Student: What is the target, and where is its site?

Tutor: It is a bacterial hemerythrin-like domain-containing protein, possibly just one domain of it. The site is a mostly helical surface mixing nonpolar, polar and charged side chains. All structures and binding effects here are computed, with no experiment to confirm them.

Student: The target sequence is: MEIVKWRAEYATLVAEFDEEHKQIVRLINELYNGLKEEQAEEVVKDALQELVEYTHFHFDHEERLMRRFLYPGYTEQKRQHDSFRSTINDVNAMVEQGVTGMGLPLLQMLREWLVTHILEVDKKYGTFFRDKGFG

The starting minibinder, of 74 residues, is: SSSSSSSLFSSFASPGEFLAALIRFLKNGGSLEEAREIRDVFKRAFEETDDEFDKLNLKQQLKIIEIEIKKLEQ

In silico complex, binder last:
Amino acid sequence: MEIVKWRAEYATLVAEFDEEHKQIVRLINELYNGLKEEQAEEVVKDALQELVEYTHFHFDHEERLMRRFLYPGYTEQKRQHDSFRSTINDVNAMVEQGVTGMGLPLLQMLREWLVTHILEVDKKYGTFFRDKGFG
Amino acid sequence: SSSSSSSLFSSFASPGEFLAALIRFLKNGGSLEEAREIRDVFKRAFEETDDEFDKLNLKQQLKIIEIEIKKLEQ
């Protein structure tokens, strides 16, 4: 079972970002399956690293376009991204220091945060970017 | 944190708020009393949820905070 299911209401209708959001959903579900199936620690760490790297890429991409088009919500969006980046970096540091069991807590936060972020914040930029002809 | 306006430990706080509290405690340290309060919130949330993923998550968070409690009790 997927812990995050893609739903049509998540679509921002900015196709490139919708595909990136879908990829994050896939990576979340892959990490969950690895943890649930008790896969080797190295496999789980690789899945976590891939999710972390893709999330950073996605945030950077959104922020670049928001700056380029002078999106009015940029400051708040970046604040939320920076808060989440800080949490991800803290979890990675704890994992590298040998703290075990951080994967499931991180996934739960990602699931809750991602859905809320898409529905409350990212969808707002969809209308803005489409009005600018991007999309 | 982006969740600072959410309810406190004595309510049904979101799983993300549990992780944020745990991370803050692990980074900054805290008193044995604070660690026990965090554990008690996690334990109550574990007992009250029917969601399998939430139970697994809270079980892991309980393991982490119990290790910290033992360190503080010496």

Each trial alters the incumbent, the best binder so far. What does Leu19Arg + Ile23Val do?

Tutor: Both sit in the binder's first helix, with unknown contacts because the start has no reliable docking arrangement. The pair is expected to reduce affinity. Docking stays uncertain, so no contact explains why.

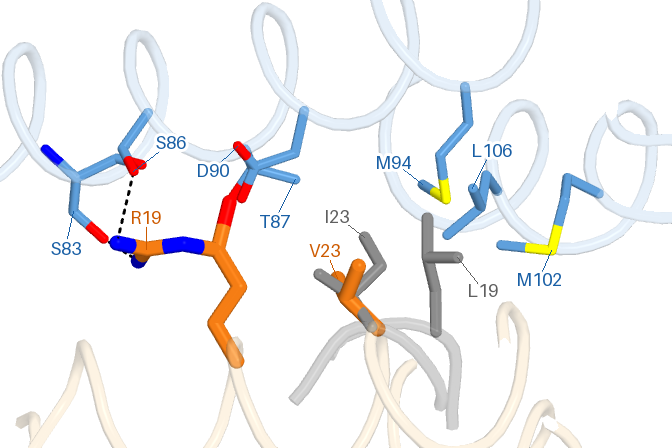
Leu19Arg + Ile23Val, with old side chains gray, new ones orange and target residues, including Thr87, Asp90 and Met94, blue. Only one of the repeated predictions is pictured each time, with dashes for its possible hydrogen bonds; the text follows the consensus of the predictions, so the two can differ.

Student: And Ile23Lys?

Tutor: Again, the isoleucine has no dependable contacts. Lysine is expected to reduce affinity, and the binder still cannot be placed with confidence.

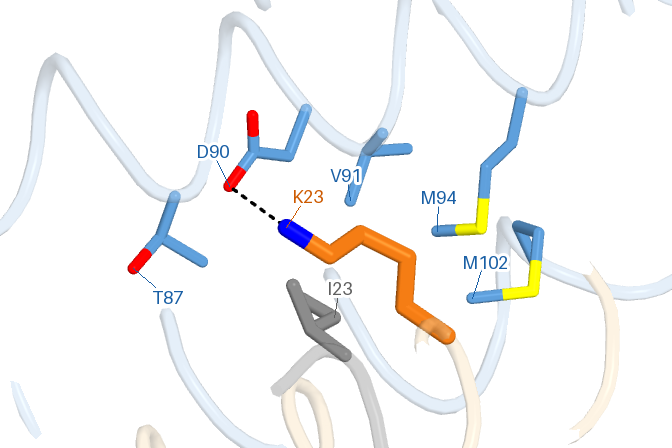
Ile23Lys with target Asp90, Val91 and Met94.

Student: What about Leu26Asp + Gln60Tyr?

Tutor: These lie in the binder's first and third helices, their partners unknown. Predicted affinity falls. The pose remains unsettled, and neither substitution can be blamed alone.

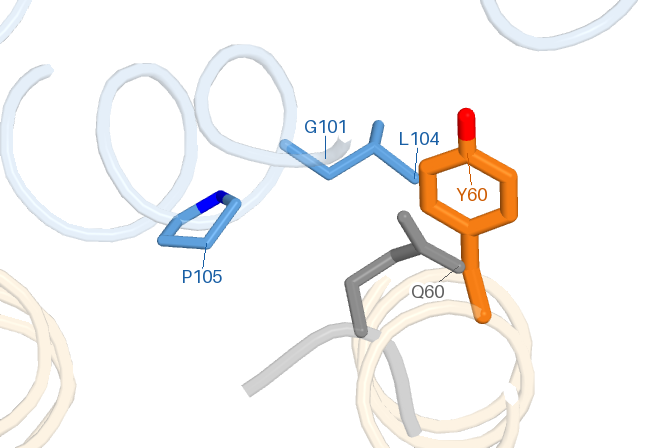
Gln60Tyr with target Gly101, Leu104 and Pro105.

Student: How does Leu26His fare?

Tutor: The leucine has no established partner. Histidine is expected to enhance affinity and enters the incumbent. A credible pose appears, with His26 against target Met94 and Val99. Its ring may suit them by offering a packing surface that is polar yet usually uncharged.

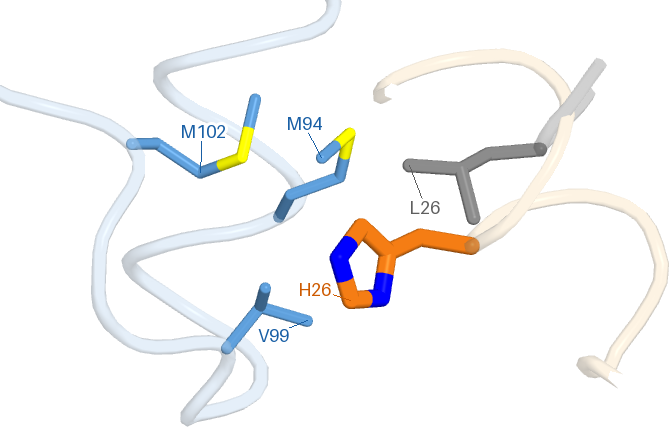
Leu26His with target Met94, Val99 and Met102.

Student: What happens with Gln61Met?

Tutor: This third-helix glutamine hydrogen-bonds to the target's Gly101 backbone and rests on Pro105. The substitution is expected to enhance affinity and is kept. Methionine retains only the proline contact, plausibly matching that nonpolar ring better. Elsewhere, binder His26 gains a hydrogen bond to target Gln97 while some first-helix packing is lost, so a wider shift may contribute.

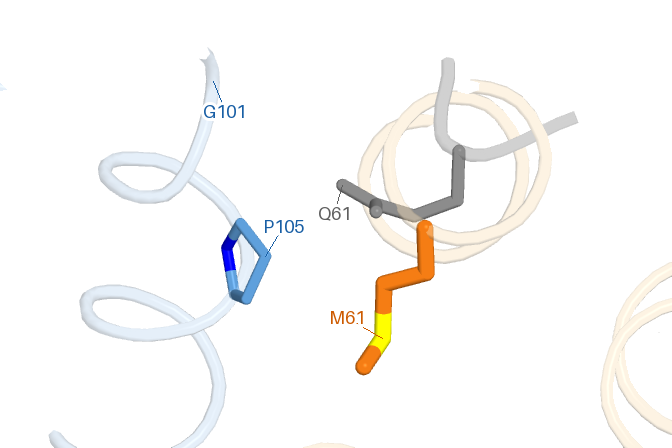
Gln61Met with target Gly101 and Pro105.

Student: And Leu19Ala + Leu56Glu?

Tutor: Leu19 touches target Val91, Pro105 and Met109, while third-helix Leu56 meets target Leu104. Expected affinity hardly moves, so the incumbent stays. Alanine loses Val91 and glutamate only grazes Leu104, but binder Ile23 picks up target Val91, Met102 and Met109, perhaps compensating.

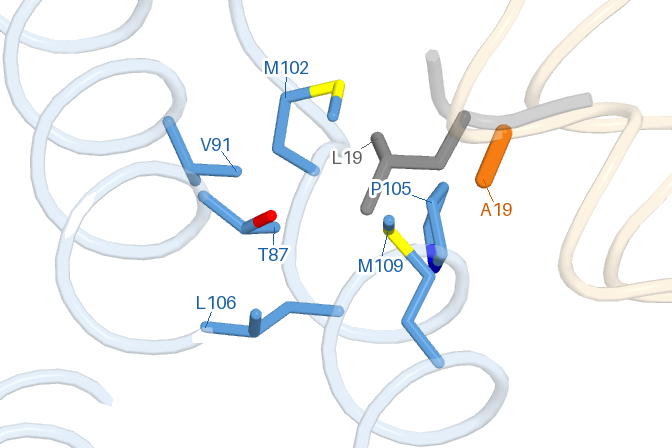
Leu19Ala with target Val91, Pro105 and Met109.

Student: What does Phe53Leu do?

Tutor: This third-helix ring spans target Ile3, Tyr32, Leu104, Leu107, Gln108 and Arg111. Leucine is expected to leave affinity about the same and is not adopted. It keeps Tyr32, Gln108 and Arg111, suggesting that the ring's other contacts add little.

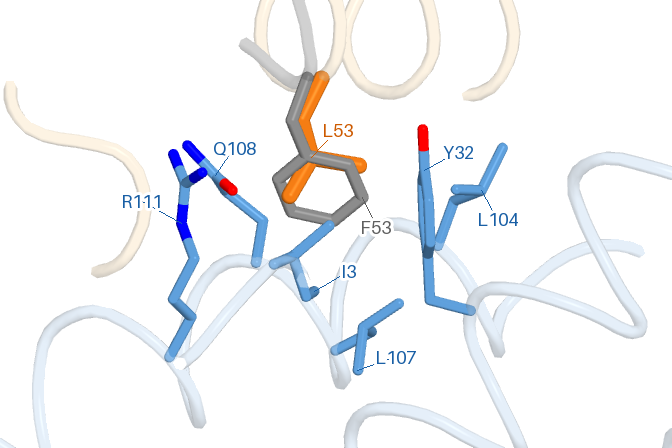
Phe53Leu with target Tyr32, Leu104, Gln108 and Arg111.

Student: What about Ile64Arg?

Tutor: From the third helix, Ile64 brushes target Val99 through Met102, plus Pro105. Arginine is expected to reduce affinity. It does settle against Val99, but its charge may be poorly accommodated beside that nonpolar side chain.

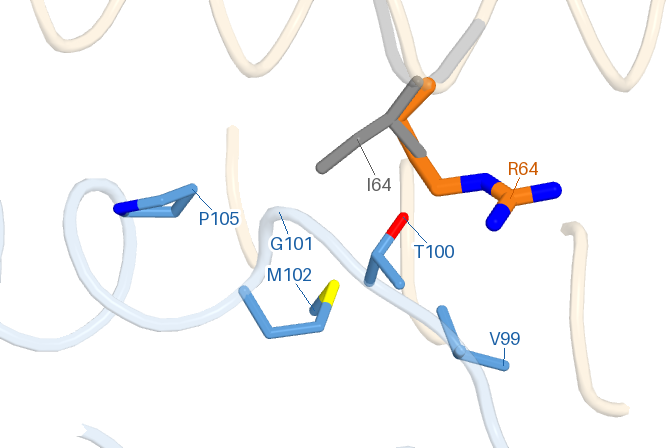
Ile64Arg with target Val99, Thr100, Gly101 and Met102.

Student: And Ile23His + Lys27Tyr?

Tutor: In the first helix, Ile23 lies against target Asp90 and Met94, and Lys27 forms a salt bridge with that aspartate. The pair is expected to reduce affinity sharply, and no reliable pose survives. Losing the charge pairing, the nonpolar packing or both could be responsible.

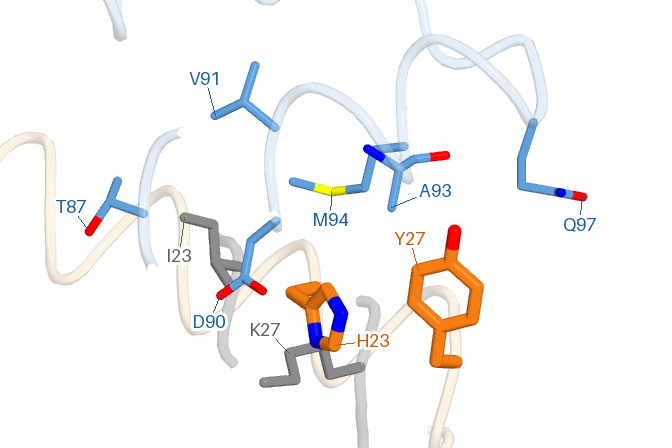
Ile23His + Lys27Tyr with target Asp90, Val91 and Met94.

Student: How does Gln60Lys compare?

Tutor: The glutamine contacts target Gly101 and Leu104. A large reduction in affinity is expected. Lysine keeps only Leu104, and binder His26 loses its hydrogen bond to target Gln97, although other contacts form. A charge at this uncharged spot may shift the binder unfavorably.

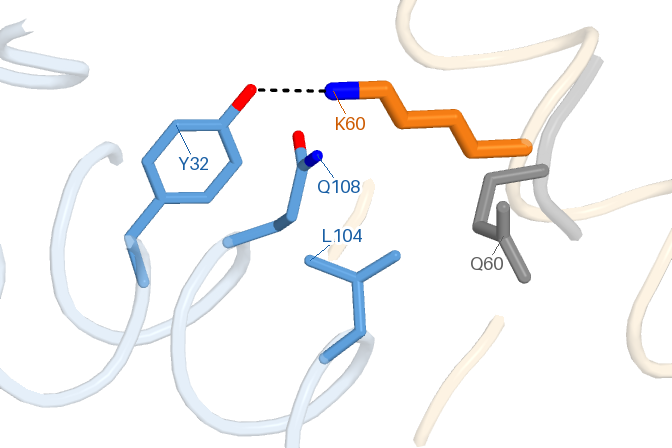
Gln60Lys, with the old binder laid onto the new pose, and target Tyr32, Leu104 and Gln108.

Student: What comes of Ala20Leu + Asn57Thr?

Tutor: First-helix Ala20 has no steady partner, and third-helix Asn57 touches target Gln108. Together the substitutions are expected to enhance affinity, and both are carried forward. Leu20 skims target Thr87, while Thr57 meets target Leu104, Pro105 and Gln108. Added nonpolar surface may help, though this trial cannot divide the credit.

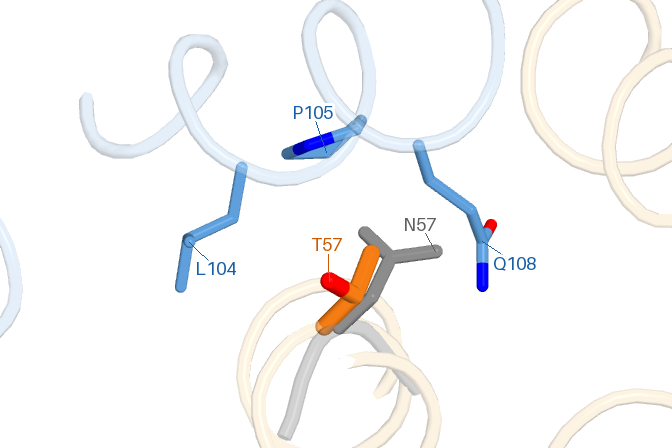
Asn57Thr with target Leu104, Pro105 and Gln108.

Student: And Leu19Phe?

Tutor: The leucine sits against target Val91, Pro105 and Met109. Phenylalanine is expected to enhance affinity and joins the incumbent. It keeps those partners and adds target Met102 and Leu106, probably filling the hydrophobic patch more fully. Binder Ser14 and the Gly16 backbone also gain hydrogen bonds to target Glu112, while binder Asp51 loses a salt bridge to target Arg111.

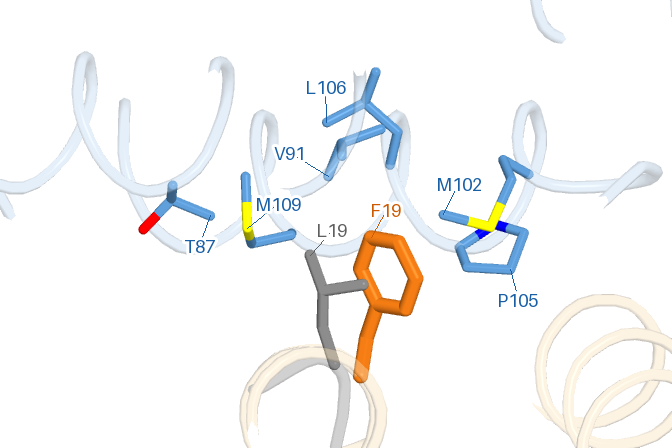
Leu19Phe with target Val91, Met102, Pro105, Leu106 and Met109.

Student: What does Ile64Arg do on this incumbent?

Tutor: Ile64 now rests on target Val99. Once more, arginine is expected to reduce affinity. It touches the same valine, so the contacts alone do not explain the loss.

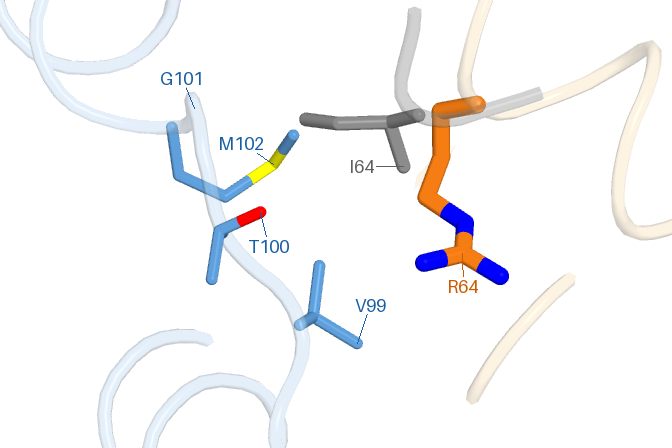
Ile64Arg with target Val99, Thr100, Gly101 and Met102.

Student: And Gln60Asp + Ile64Arg?

Tutor: Gln60 lies against target Gly101 and Pro105, and Ile64 against target Val99. This pair is expected to reduce affinity greatly. Arginine keeps Val99, while aspartate retains only Pro105. Since the drop exceeds that for Ile64Arg alone, aspartate probably adds harm, perhaps through its charge or shorter reach.

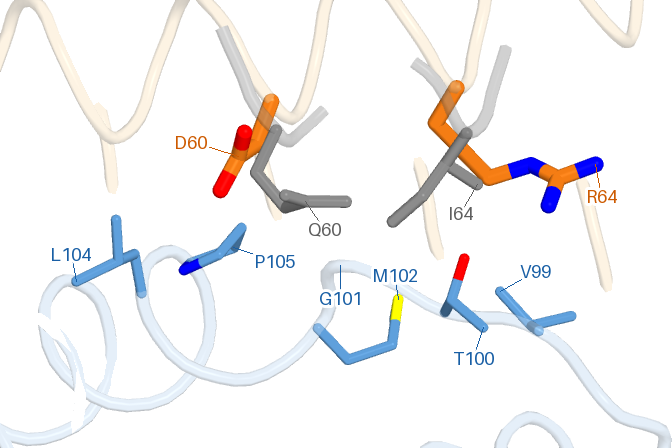
Gln60Asp + Ile64Arg with target Val99, Gly101 and Pro105.

Student: What about Phe19Tyr?

Tutor: The phenylalanine covers target Val91, Met102, Pro105, Leu106 and Met109. Predicted affinity drops steeply. Tyrosine touches only target Thr87 and Met109, and neighboring binder residues lose packing. Its hydroxyl is probably costly to bury, displacing the ring from the patch.

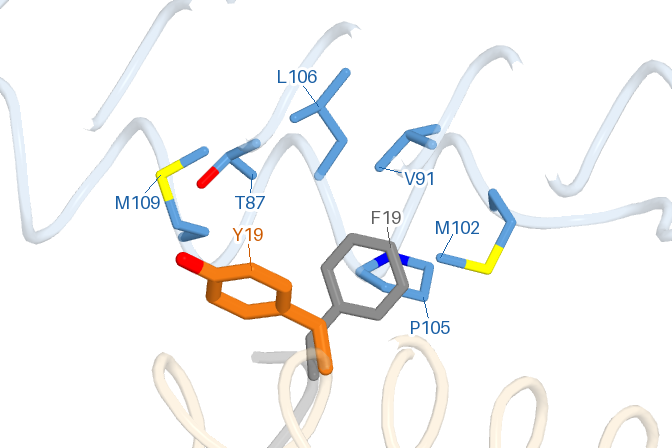
Phe19Tyr with target Thr87, Val91, Leu106 and Met109.

Student: And Ser14Thr?

Tutor: This loop serine hydrogen-bonds to target Glu112. Essentially no change in affinity is expected, and serine stays. Threonine makes the same bond, so the shared hydroxyl appears sufficient.

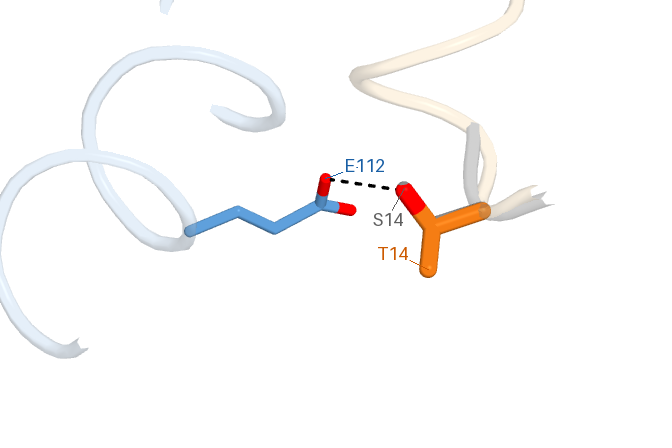
Ser14Thr with target Glu112.

Student: Which design is best overall?

Tutor: The one carrying Leu19Phe + Ala20Leu + Leu26His + Asn57Thr + Gln61Met. It has a confidently modeled interface and is expected to bind far better than the start.

Its sequence is: SSSSSSSLFSSFASPGEFFLALIRFHKNGGSLEEAREIRDVFKRAFEETDDEFDKLTLKQMLKIIEIEIKKLEQ

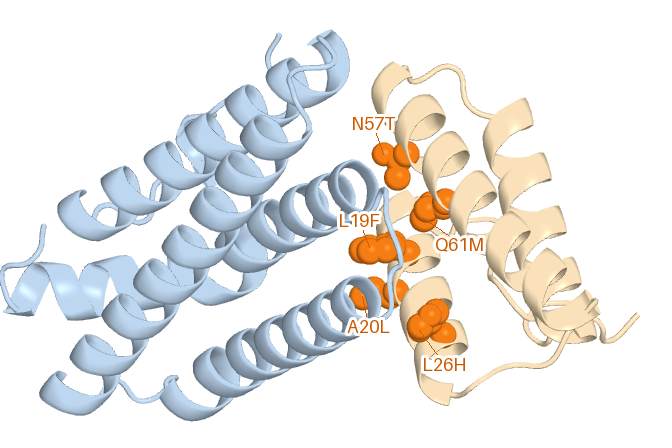
The final complex, with the target pale blue, the binder pale orange and side chains that differ from the start as orange spheres.

Student: So what does this target want from a binder?

Tutor: The predictions favor two helices covering a nonpolar patch, with polar contacts around it. On the binder's first helix, that means phenylalanine at 19 for the patch around target Val91 and Met109, isoleucine at 23 beside target Met94, histidine at 26 reaching target Gln97, and lysine at 27 pairing with target Asp90. A loop hydroxyl at 14 meets target Glu112.

On the binder's third helix, they favor neutral glutamine at 60, methionine at 61 against target Pro105, and isoleucine at 64 against target Val99, while binder Asp54 pairs with target Arg111. Binder Leu20 and Thr57 are favored as a pair, and position 53 accepts phenylalanine or leucine. The models argue against tyrosine at 19, lysine at 23, replacing 23 and 27 together with histidine and tyrosine, charge at 60, and arginine at 64.